# Fitting a minibinder to phosphoglycolate phosphatase

How does a small protein grip a surface that mixes charges, greasy side chains and bare backbone? That is the problem posed by this site on phosphoglycolate phosphatase from Gammaproteobacteria. Two helical stretches and their neighboring loops present a leucine and a phenylalanine alongside a glutamate, an arginine, a histidine and glycines. A binder has to cover the nonpolar parts while offering partners to the polar groups it takes away from water.

The target sequence: MTTATLPNTLLLDLDGTLVDSAPDLAAAVDAMLAELGRAPAGVEKTRLWVGNGARKLVERALADAFDPAAPGNTGFADHAESLFYRAYHACNGHHSQLYAGVMAFLEAAHSRGCSMAIVTNKPAEFTEPLLAQLSMAHFFGAVISGDSLVGDDGTLIRKPAPAHLQMAFDRLGATTGSAWMIGDSGSDILGARNLGIPSVAVTYGYSQGTPVADYSPDRIVNDLTELL

The starting binder, 88 residues long: MKLSKEQMKERAKNHVQYFLDYVAKLEYTEEEQKELDEEKEKLQKAYDEFIEFADSIDESEENLEALQQELAALIDFIEALFDRFGDQ

The predicted pose of the binder on its target:
């Protein structure tokens, strides 16, 4: 993989890679907490908790801790999660912003004829409006969301499972022979490895105390324009 | 975030109703159901006292802070009921 040449195909994570979603997630967490009569967590705590799905984020907020000593009751957590999703529906896209260099990178990759797809664990109902709100939907020939691939037993198939990434190639009509997965987390790096394509990791995403380098990505960048 | 007392009354109502609807879908032994019914009565009393307090105060900052603390206590009680009677 060279720094001067983009591949024919780019698979890109959304949250923590292209978009800083933590402000909207924090607004939803704080609205949930307010419904429960509790003090807000704030964006800095929420940013530390993001990365393992909405249910885990809700559980961390209820416990005011990254690693709760014990999970709370499932029924109460279900209740809190429903409050969270209601609030998130109301604010998704309002405070989220592209990271520095992201728009420039997408414009350059687009002008060079790269086929691009989103591959995210975020559900479609939040992914598609976010892309529209940020005026970035037109860059992507495919959007593979957290609920786009369902197994025979009804479970979601998501990164790091290679089938989740493969679905993007199928929808683009592209092959894996000239492609990168760009992301901020272990699921992105391991997903790329499991599929057999190079990975590019960004440093600015949701680290949660595990540096992205620990997953041995093929390349690490601080800004996506470094790839141009 | 500043809530009116009417908003806090509506939240109390919704949280109590969510718990009642939740446990209505579960199956309990006769002994467990008896215990649950006793706790439902305590919950109803706590809810009624919350509403009575809300109706007795004006919306001064101090009164709204006190009402918010009572709402939080009611919800903490409900959470404890989920822990005791809910699915694990």
């Amino acid at each position: 993989m060279t720094t001067a040449t983009l591949p024919n195909t780019l698979l890109l994570d959304l949250d923590g890679t292209l978009v800083d979603s933590a402000p909207d997630l924090a607004a939803a967490v704080d609205a949930m907490l307010a419904e429960l009569g509790r003090a807000p967590a704030g964006v800095e705590k929420t940013r530390l908790w993001v990365g393992n799905g909405a249910r885990k984020l809700v559980e961390r907020a209820l416990a005011d801790a990254f690693d709760p000593a014990a999970p709370g009751n499932t029924g109460f957590a279900d209740h809190a999660e429903s409050l969270f999703y209601r609030a998130y529906h109301a604010c998704n896209g309002h405070h989220s912003q592209l990271y520095a260099g992201v728009m420039a990178f997408l414009e350059a990759a687009h002008s060079r004829g790269c086929s691009m797809a989103i591959v995210t664990n975020k559900p479609a109902e939040f992914t598609e409006p976010l892309l529209a709100q940020l005026s970035m939907a037109h860059f992507f020939g495919a959007v593979i969301s957290g609920d786009s691939l369902v197994g025979d037993d009804g479970t979601l198939i998501r990164k790091p499972a290679p089938a989740h990434l493969q679905m993007a190639f199928d929808r683009l009509g592209a092959t894996t022979g000239s492609a990168w997965m760009i992301g901020d987390s272990g699921s992105d790096i391991l997903g790329a490895r499991n599929l057999g394509i190079p990975s590019v990791a960004v440093t600015y995403g949701y680290s949660q105390g595990t540096p992205v380098a620990d997953y041995s990505p093929d390349r690490i960048v601080n800004d996506l324009t470094e790839l141009l | 975030m500043k809530l009116s007392k009417e908003q806090m009354k509506e939240r109390a109502k919704n949280h109590v109703q969510y718990f009642l609807d939740y446990v209505a879908k579960l199956e309990y032994t006769e002994e467990e159901q008896k215990e649950l019914d006793e706790e439902k009565e305590k919950l109803q009393k706590a809810y009624d006292e919350f509403i009575e307090f809300a109706d007795s105060i004006d919306e001064s900052e101090e009164n709204l802070e006190a009402l918010q603390q009572e709402l939080a206590a009611l919800i903490d009680f409900i959470e404890a009921l989920f822990d005791r009677f809910g699915d694990q």

The binder meets the site mainly through its first and third helices. Each variant below carries one mutation in the binder and is compared with the baseline, the best design up to that point. All structures and binding effects described here are computed, and none has been measured.

## 1. Glutamate in place of Asp87

Glutamate in place of Asp87 leaves predicted binding about the same. The aspartate, in the binder's tail, makes a backbone hydrogen bond to the target's Asn73. Glutamate keeps the charge and adds length, but the model cannot place it reliably, so the fate of that bond is unknown. Asp87 stays.

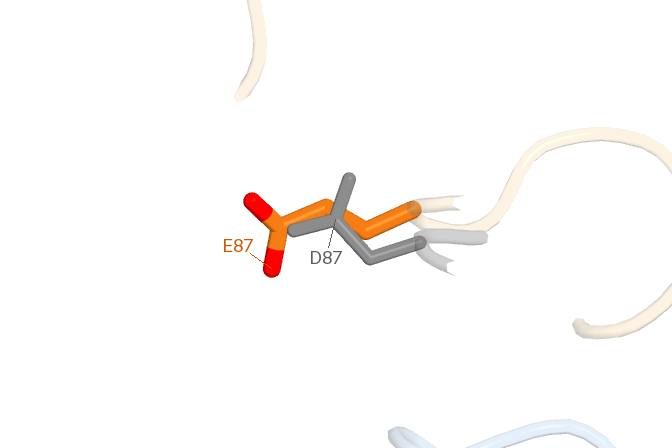
Glutamate (orange) in place of Asp87 (gray), with no target residue, otherwise shown in blue, near enough to draw. The close-ups each come from a single predicted structure, whose polar contacts are dashed; the text counts only contacts that most of the models share.

## 2. Tyrosine in place of Ala72

With tyrosine in place of Ala72, the design comes out level in the prediction. The alanine, on the third helix, rests against the target's loop residue Gly37. The much larger tyrosine has no dependable modelled position, so the contacts cannot say how it is tolerated. The baseline keeps alanine.

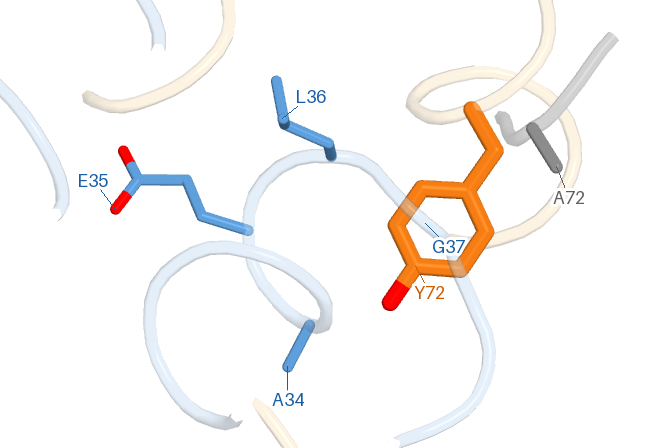
Tyrosine in place of Ala72, beside the target's Ala34, Glu35, Leu36 and Gly37.

## 3. Asparagine in place of His15

Asparagine in place of His15 makes the modelled interaction stronger. From the first helix, histidine hydrogen bonds to the target's Glu35 backbone and to its His79, and also leans on His79. Asparagine keeps the hydrogen bonds without that packing.

Elsewhere, the binder's Gln68 gains a hydrogen bond to the backbone of target Gly37, and its Leu71 settles against the same glycine, while its Arg11 loses a bond to the backbone of target Ala34. The compact amide may do the same polar job while letting the third helix sit more snugly. Asn15 joins the baseline.

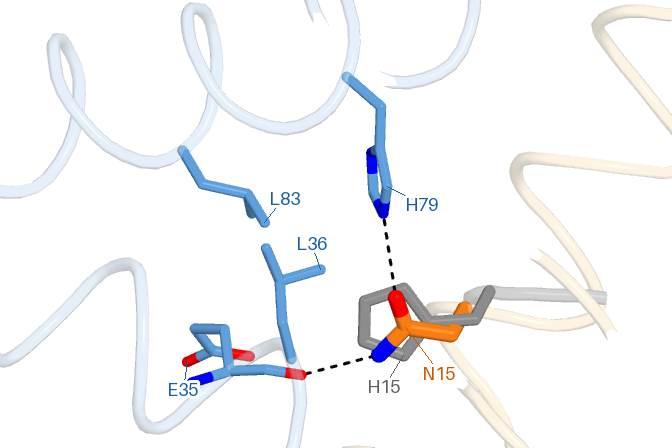
Asparagine in place of His15, with the target's Glu35, Leu36, His79 and Leu83.

## 4. Tyrosine in place of Phe82

Tyrosine in place of Phe82 is expected to hurt. Either ring, late in the third helix, lies against the target's Asn73, Gly75 and Phe76, and the backbone hydrogen bond to Asn73 survives. Farther off, the binder's Gln68 loses its bond to target Gly37. The added hydroxyl may be awkward in a spot that suits a nonpolar ring, though the local contacts show no difference. Phe82 stays.

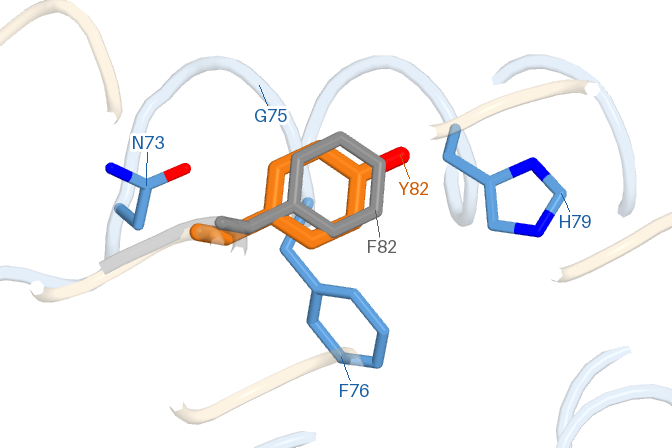
Tyrosine in place of Phe82, with the target's Asn73, Gly75, Phe76 and His79.

## 5. Leucine in place of Phe82

The variant with leucine in place of Phe82 comes out behind in the prediction. Leucine still reaches the target's Phe76 but gives up Gly75 and Asn73, including the backbone hydrogen bond. Being greasy is apparently not enough here: a broad, flat ring can span a patch that leucine only partly covers. The mutation is dropped.

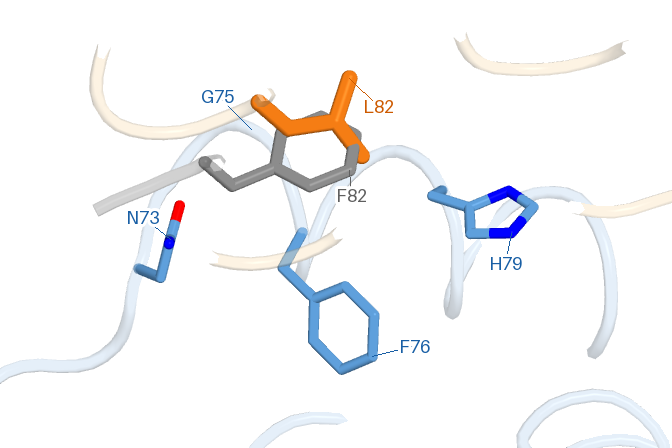
Leucine in place of Phe82, facing the target's Asn73, Gly75, Phe76 and His79.

## 6. Alanine in place of Asp83

Alanine in place of Asp83 is expected to make little difference. Both side chains, near the end of the third helix, only graze the target's Asn73, which suggests that the charge contributes little. The binder's neighboring Phe82 stops resting on Asn73, at no evident cost. The baseline is unchanged.

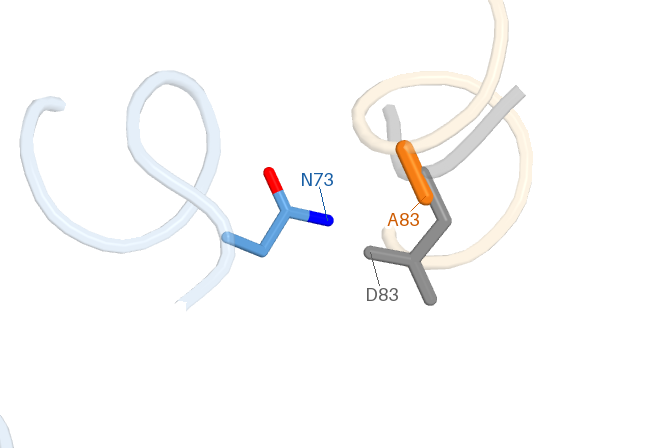
Alanine in place of Asp83, near the target's Asn73.

## 7. Leucine in place of Tyr22

With leucine in place of Tyr22, the design is less likely to bind, by the model. The tyrosine, on the first helix, lies over the target's Gly75. Glycine leaves the backbone exposed, and an aromatic face can cover it well. Leucine probably makes a poorer cover, although its placement is too uncertain to confirm this. Tyr22 is retained.

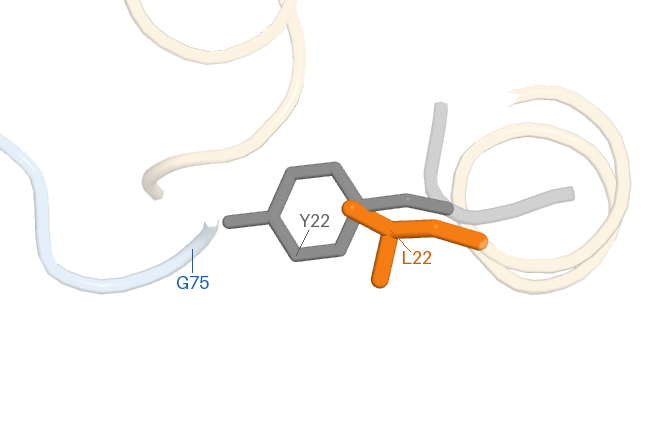
Leucine in place of Tyr22, opposite the target's Gly75.

## 8. Glycine in place of Tyr22

Glycine in place of Tyr22 makes the modelled interaction much weaker. No trustworthy geometry emerges, but glycine has no side chain to lay over the target's Gly75, and it also tends to destabilize helices. Either effect could explain why it costs more than leucine does. The baseline keeps its tyrosine.

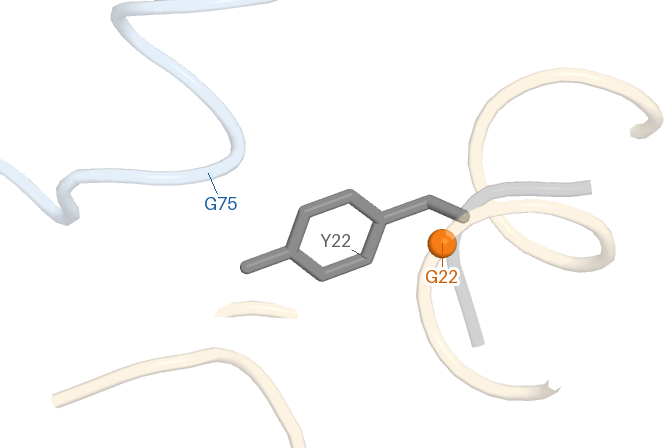
Glycine in place of Tyr22, opposite the target's Gly75.

## 9. Valine in place of Ile75

Valine in place of Ile75 comes out ahead in the prediction. This third-helix position sits against the target's nonpolar pair, Leu36 and Phe76, both before and after the mutation, so the contacts alone do not explain the gain. Valine is one carbon smaller and may fit the same patch with less crowding. Val75 is carried forward with Asn15.

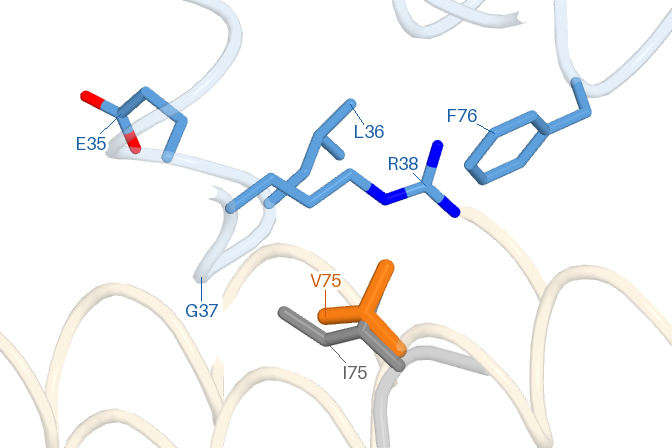
Valine in place of Ile75, among the target's Glu35, Leu36, Gly37, Arg38 and Phe76.

## 10. Alanine in place of Gly86

Alanine in place of Gly86 has no clear effect on predicted binding. The position lies in the binder's tail and hardly reaches the target's Asn73 with either residue. An extra methyl group seems to find nothing useful there, and Gly86 stays.

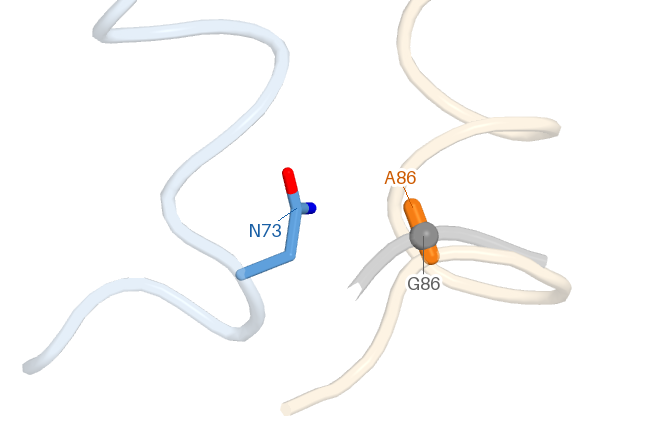
Alanine in place of Gly86, near the target's Asn73.

## 11. Histidine in place of Tyr18

Histidine in place of Tyr18 is expected to hurt badly. In the baseline, this first-helix tyrosine presses against the target's His79 and hydrogen bonds to its backbone. Histidine keeps the packing but loses the bond. Its smaller ring probably cannot carry a polar group as far as tyrosine carries its hydroxyl. Tyr18 remains.

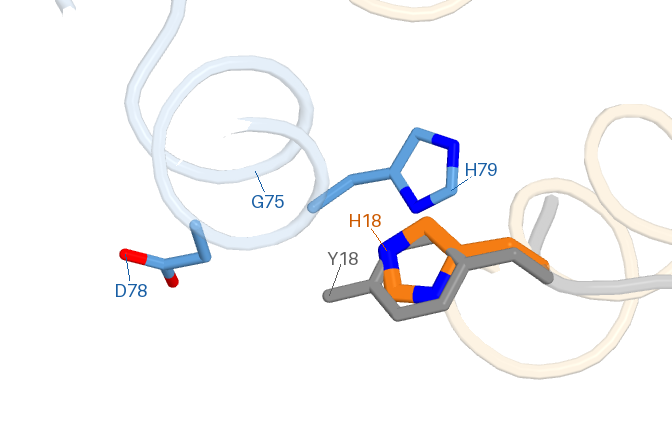
Histidine in place of Tyr18, with the target's Gly75, Asp78 and His79.

## 12. Histidine in place of Asp83

The modelled interaction holds steady with histidine in place of Asp83. Histidine rests against the target's Asn73, which aspartate only skims, and the binder's Asp87 gains hydrogen bonds to target Asn73 and the backbone of target Thr74. Contacts at the rim may be worth little because water already serves these groups well. The mutation is not kept.

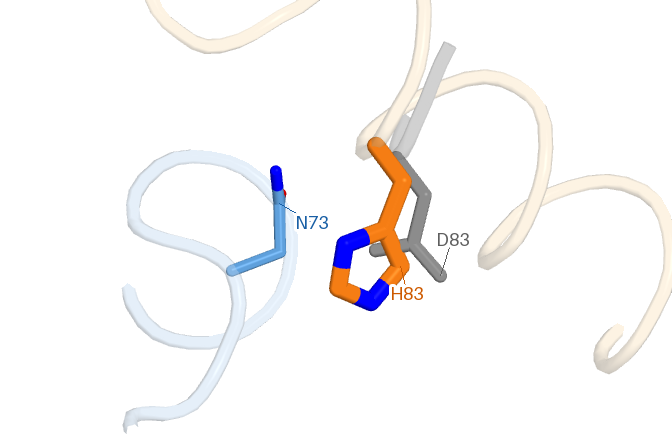
Histidine in place of Asp83, beside the target's Asn73.

## 13. Arginine in place of Gln68

Arginine in place of Gln68 makes the design more likely to bind, by the model. In the current baseline, this third-helix glutamine no longer shows its earlier hydrogen bond and merely brushes the target's Gly37 and Arg38. Arginine lies against Gly37 and bonds to its backbone, plausibly because a long side chain tipped with hydrogen bond donors suits an exposed loop carbonyl.

The binder's Met1 also gains contact with target Ala31, and its Tyr18 gains a bond to the backbone of target Gly75. Arg68 enters the baseline.

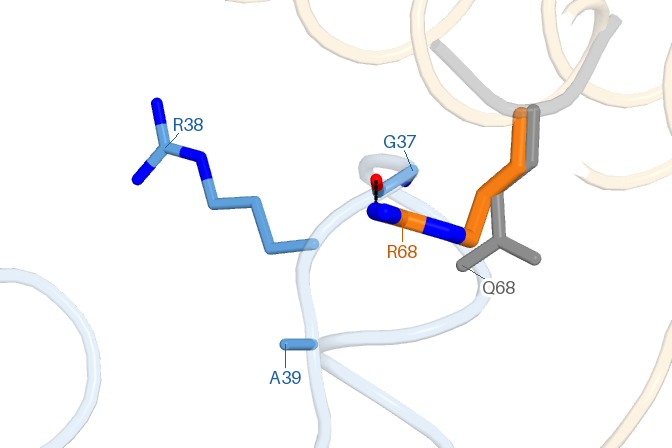
Arginine in place of Gln68, with the target's Gly37, Arg38 and Ala39.

## 14. Threonine in place of Arg68

Threonine in place of Arg68 falls behind in the prediction. It scarcely reaches the target's Gly37, losing both the hydrogen bond and the close contact, and the binder's Tyr18 loses its bond to target Gly75. Together with the glutamine result, this suggests that reach matters here. Arg68 stays.

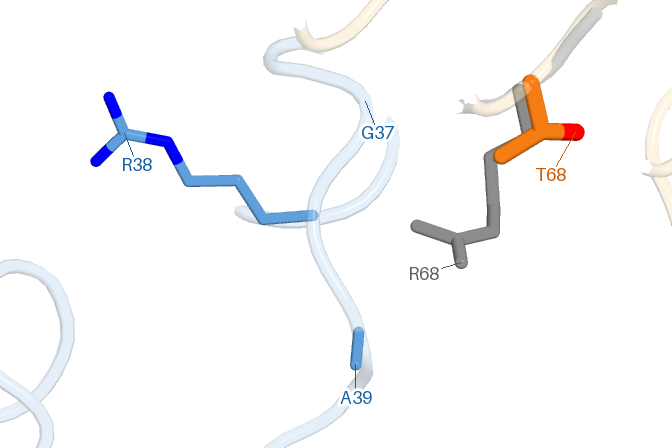
Threonine in place of Arg68, with the target's Gly37, Arg38 and Ala39.

## 15. Valine in place of Ala72

With valine in place of Ala72, the modelled interaction gets far weaker. Valine still touches the target's Gly37, but the binder's Arg68 no longer lies against that glycine, and its Tyr18 loses the bond to target Gly75.

Size alone is an unlikely cause, since tyrosine is tolerated here in the starting design. Valine branches right next to the backbone, which may strain the helix or put bulk where it cannot swing aside. Ala72 is retained.

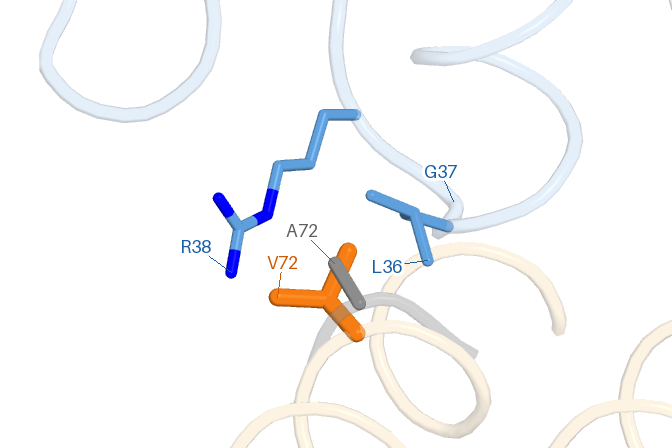
Valine in place of Ala72, against the target's Leu36, Gly37 and Arg38.

## 16. Arginine in place of Phe82

Arginine in place of Phe82 leaves the design much less likely to bind, by the model. Phenylalanine covers the target's Asn73, Gly75 and Phe76, whereas arginine cannot be positioned with any certainty. A flexible, charged chain is presumably a poor substitute for a flat, nonpolar ring, in keeping with the milder losses for tyrosine and leucine. Phe82 stays.

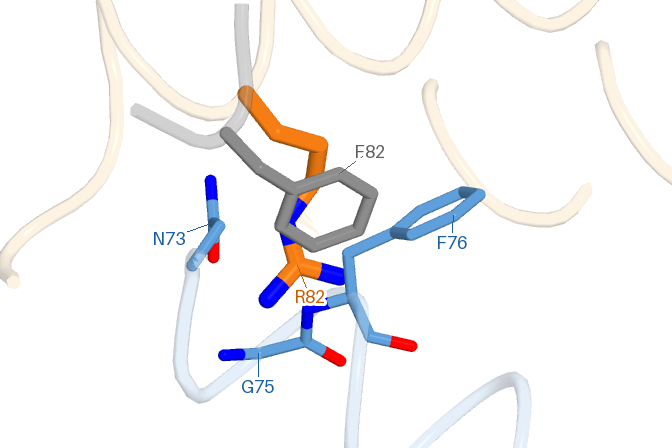
Arginine in place of Phe82, with the target's Asn73, Gly75 and Phe76.

## 17. Phenylalanine in place of Leu71

Phenylalanine in place of Leu71 roughly ties with the baseline in the prediction. From the third helix, leucine touches the target's Gly37, and the ring extends that contact to Glu35 and Leu36. However, the binder's Arg68 and Ala72 both lose their hold on Gly37, including the arginine's hydrogen bond. Gains and losses appear to cancel, and Leu71 remains.

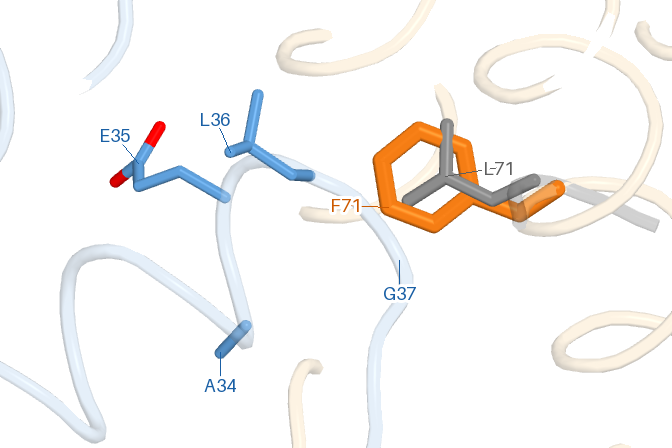
Phenylalanine in place of Leu71, along the target's Ala34, Glu35, Leu36 and Gly37.

## 18. Valine in place of Met1

Valine in place of Met1 is expected neither to help nor to hurt. Methionine, at the start of the binder, rests on the target's Ala31, while valine makes only glancing contact with target Ala34. This outlying contact seems dispensable, and the baseline stands.

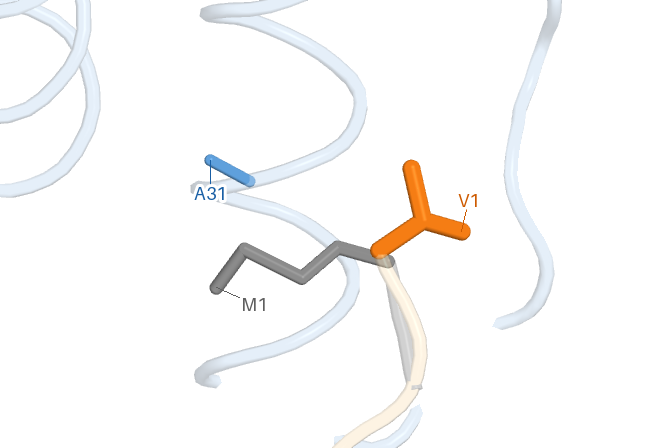
Valine in place of Met1, near the target's Ala31.

## What this target wants from a binder

The best design has asparagine in place of His15, valine in place of Ile75 and arginine in place of Gln68. It comes out far ahead of the start in the prediction, and its interface is modelled with confidence.

Its sequence: MKLSKEQMKERAKNNVQYFLDYVAKLEYTEEEQKELDEEKEKLQKAYDEFIEFADSIDESEENLEALRQELAALVDFIEALFDRFGDQ

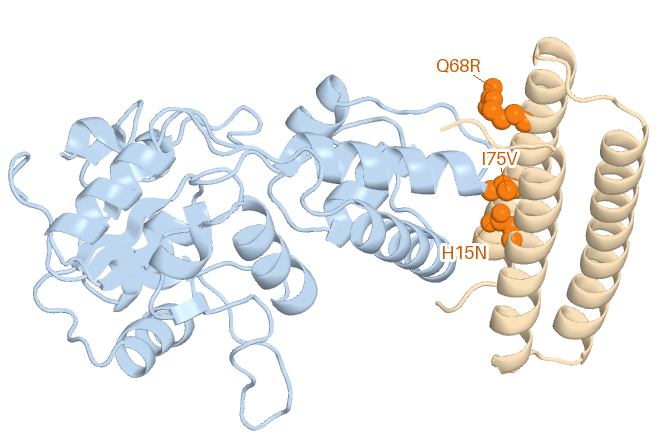
The whole final complex, with the target in pale blue, the binder in pale orange and its changed side chains, Asn15, Val75 and Arg68, as orange spheres.

The predictions favor a set of aromatic rings over the target's Gly75, Phe76 and His79. On the binder, these are a tyrosine at 18 that can reach the target's backbone, a tyrosine at 22 and a nonpolar phenylalanine at 82. Every replacement tried at these positions is expected to hurt. Nearby, the model prefers compact side chains: asparagine at 15 for hydrogen bonds to target Glu35 and His79, and valine at 75 against target Leu36 and Phe76.

Around the target's Gly37, the predictions favor a long hydrogen bond donor, arginine, at binder position 68, with alanine sufficient at 72. Salt bridges from the binder's Arg11 to target Glu35, and from its Asp76 and Glu79 to target Arg38, complete the modelled interface, though no variant tests them.

The choices to avoid, by the model, are smaller side chains at 18 and 22, a smaller or more polar one at 82, a short one at 68 and valine at 72. The mutations tried at the binder's fringe, at positions 1, 83, 86 and 87, bring no predicted gain, even when they add contacts.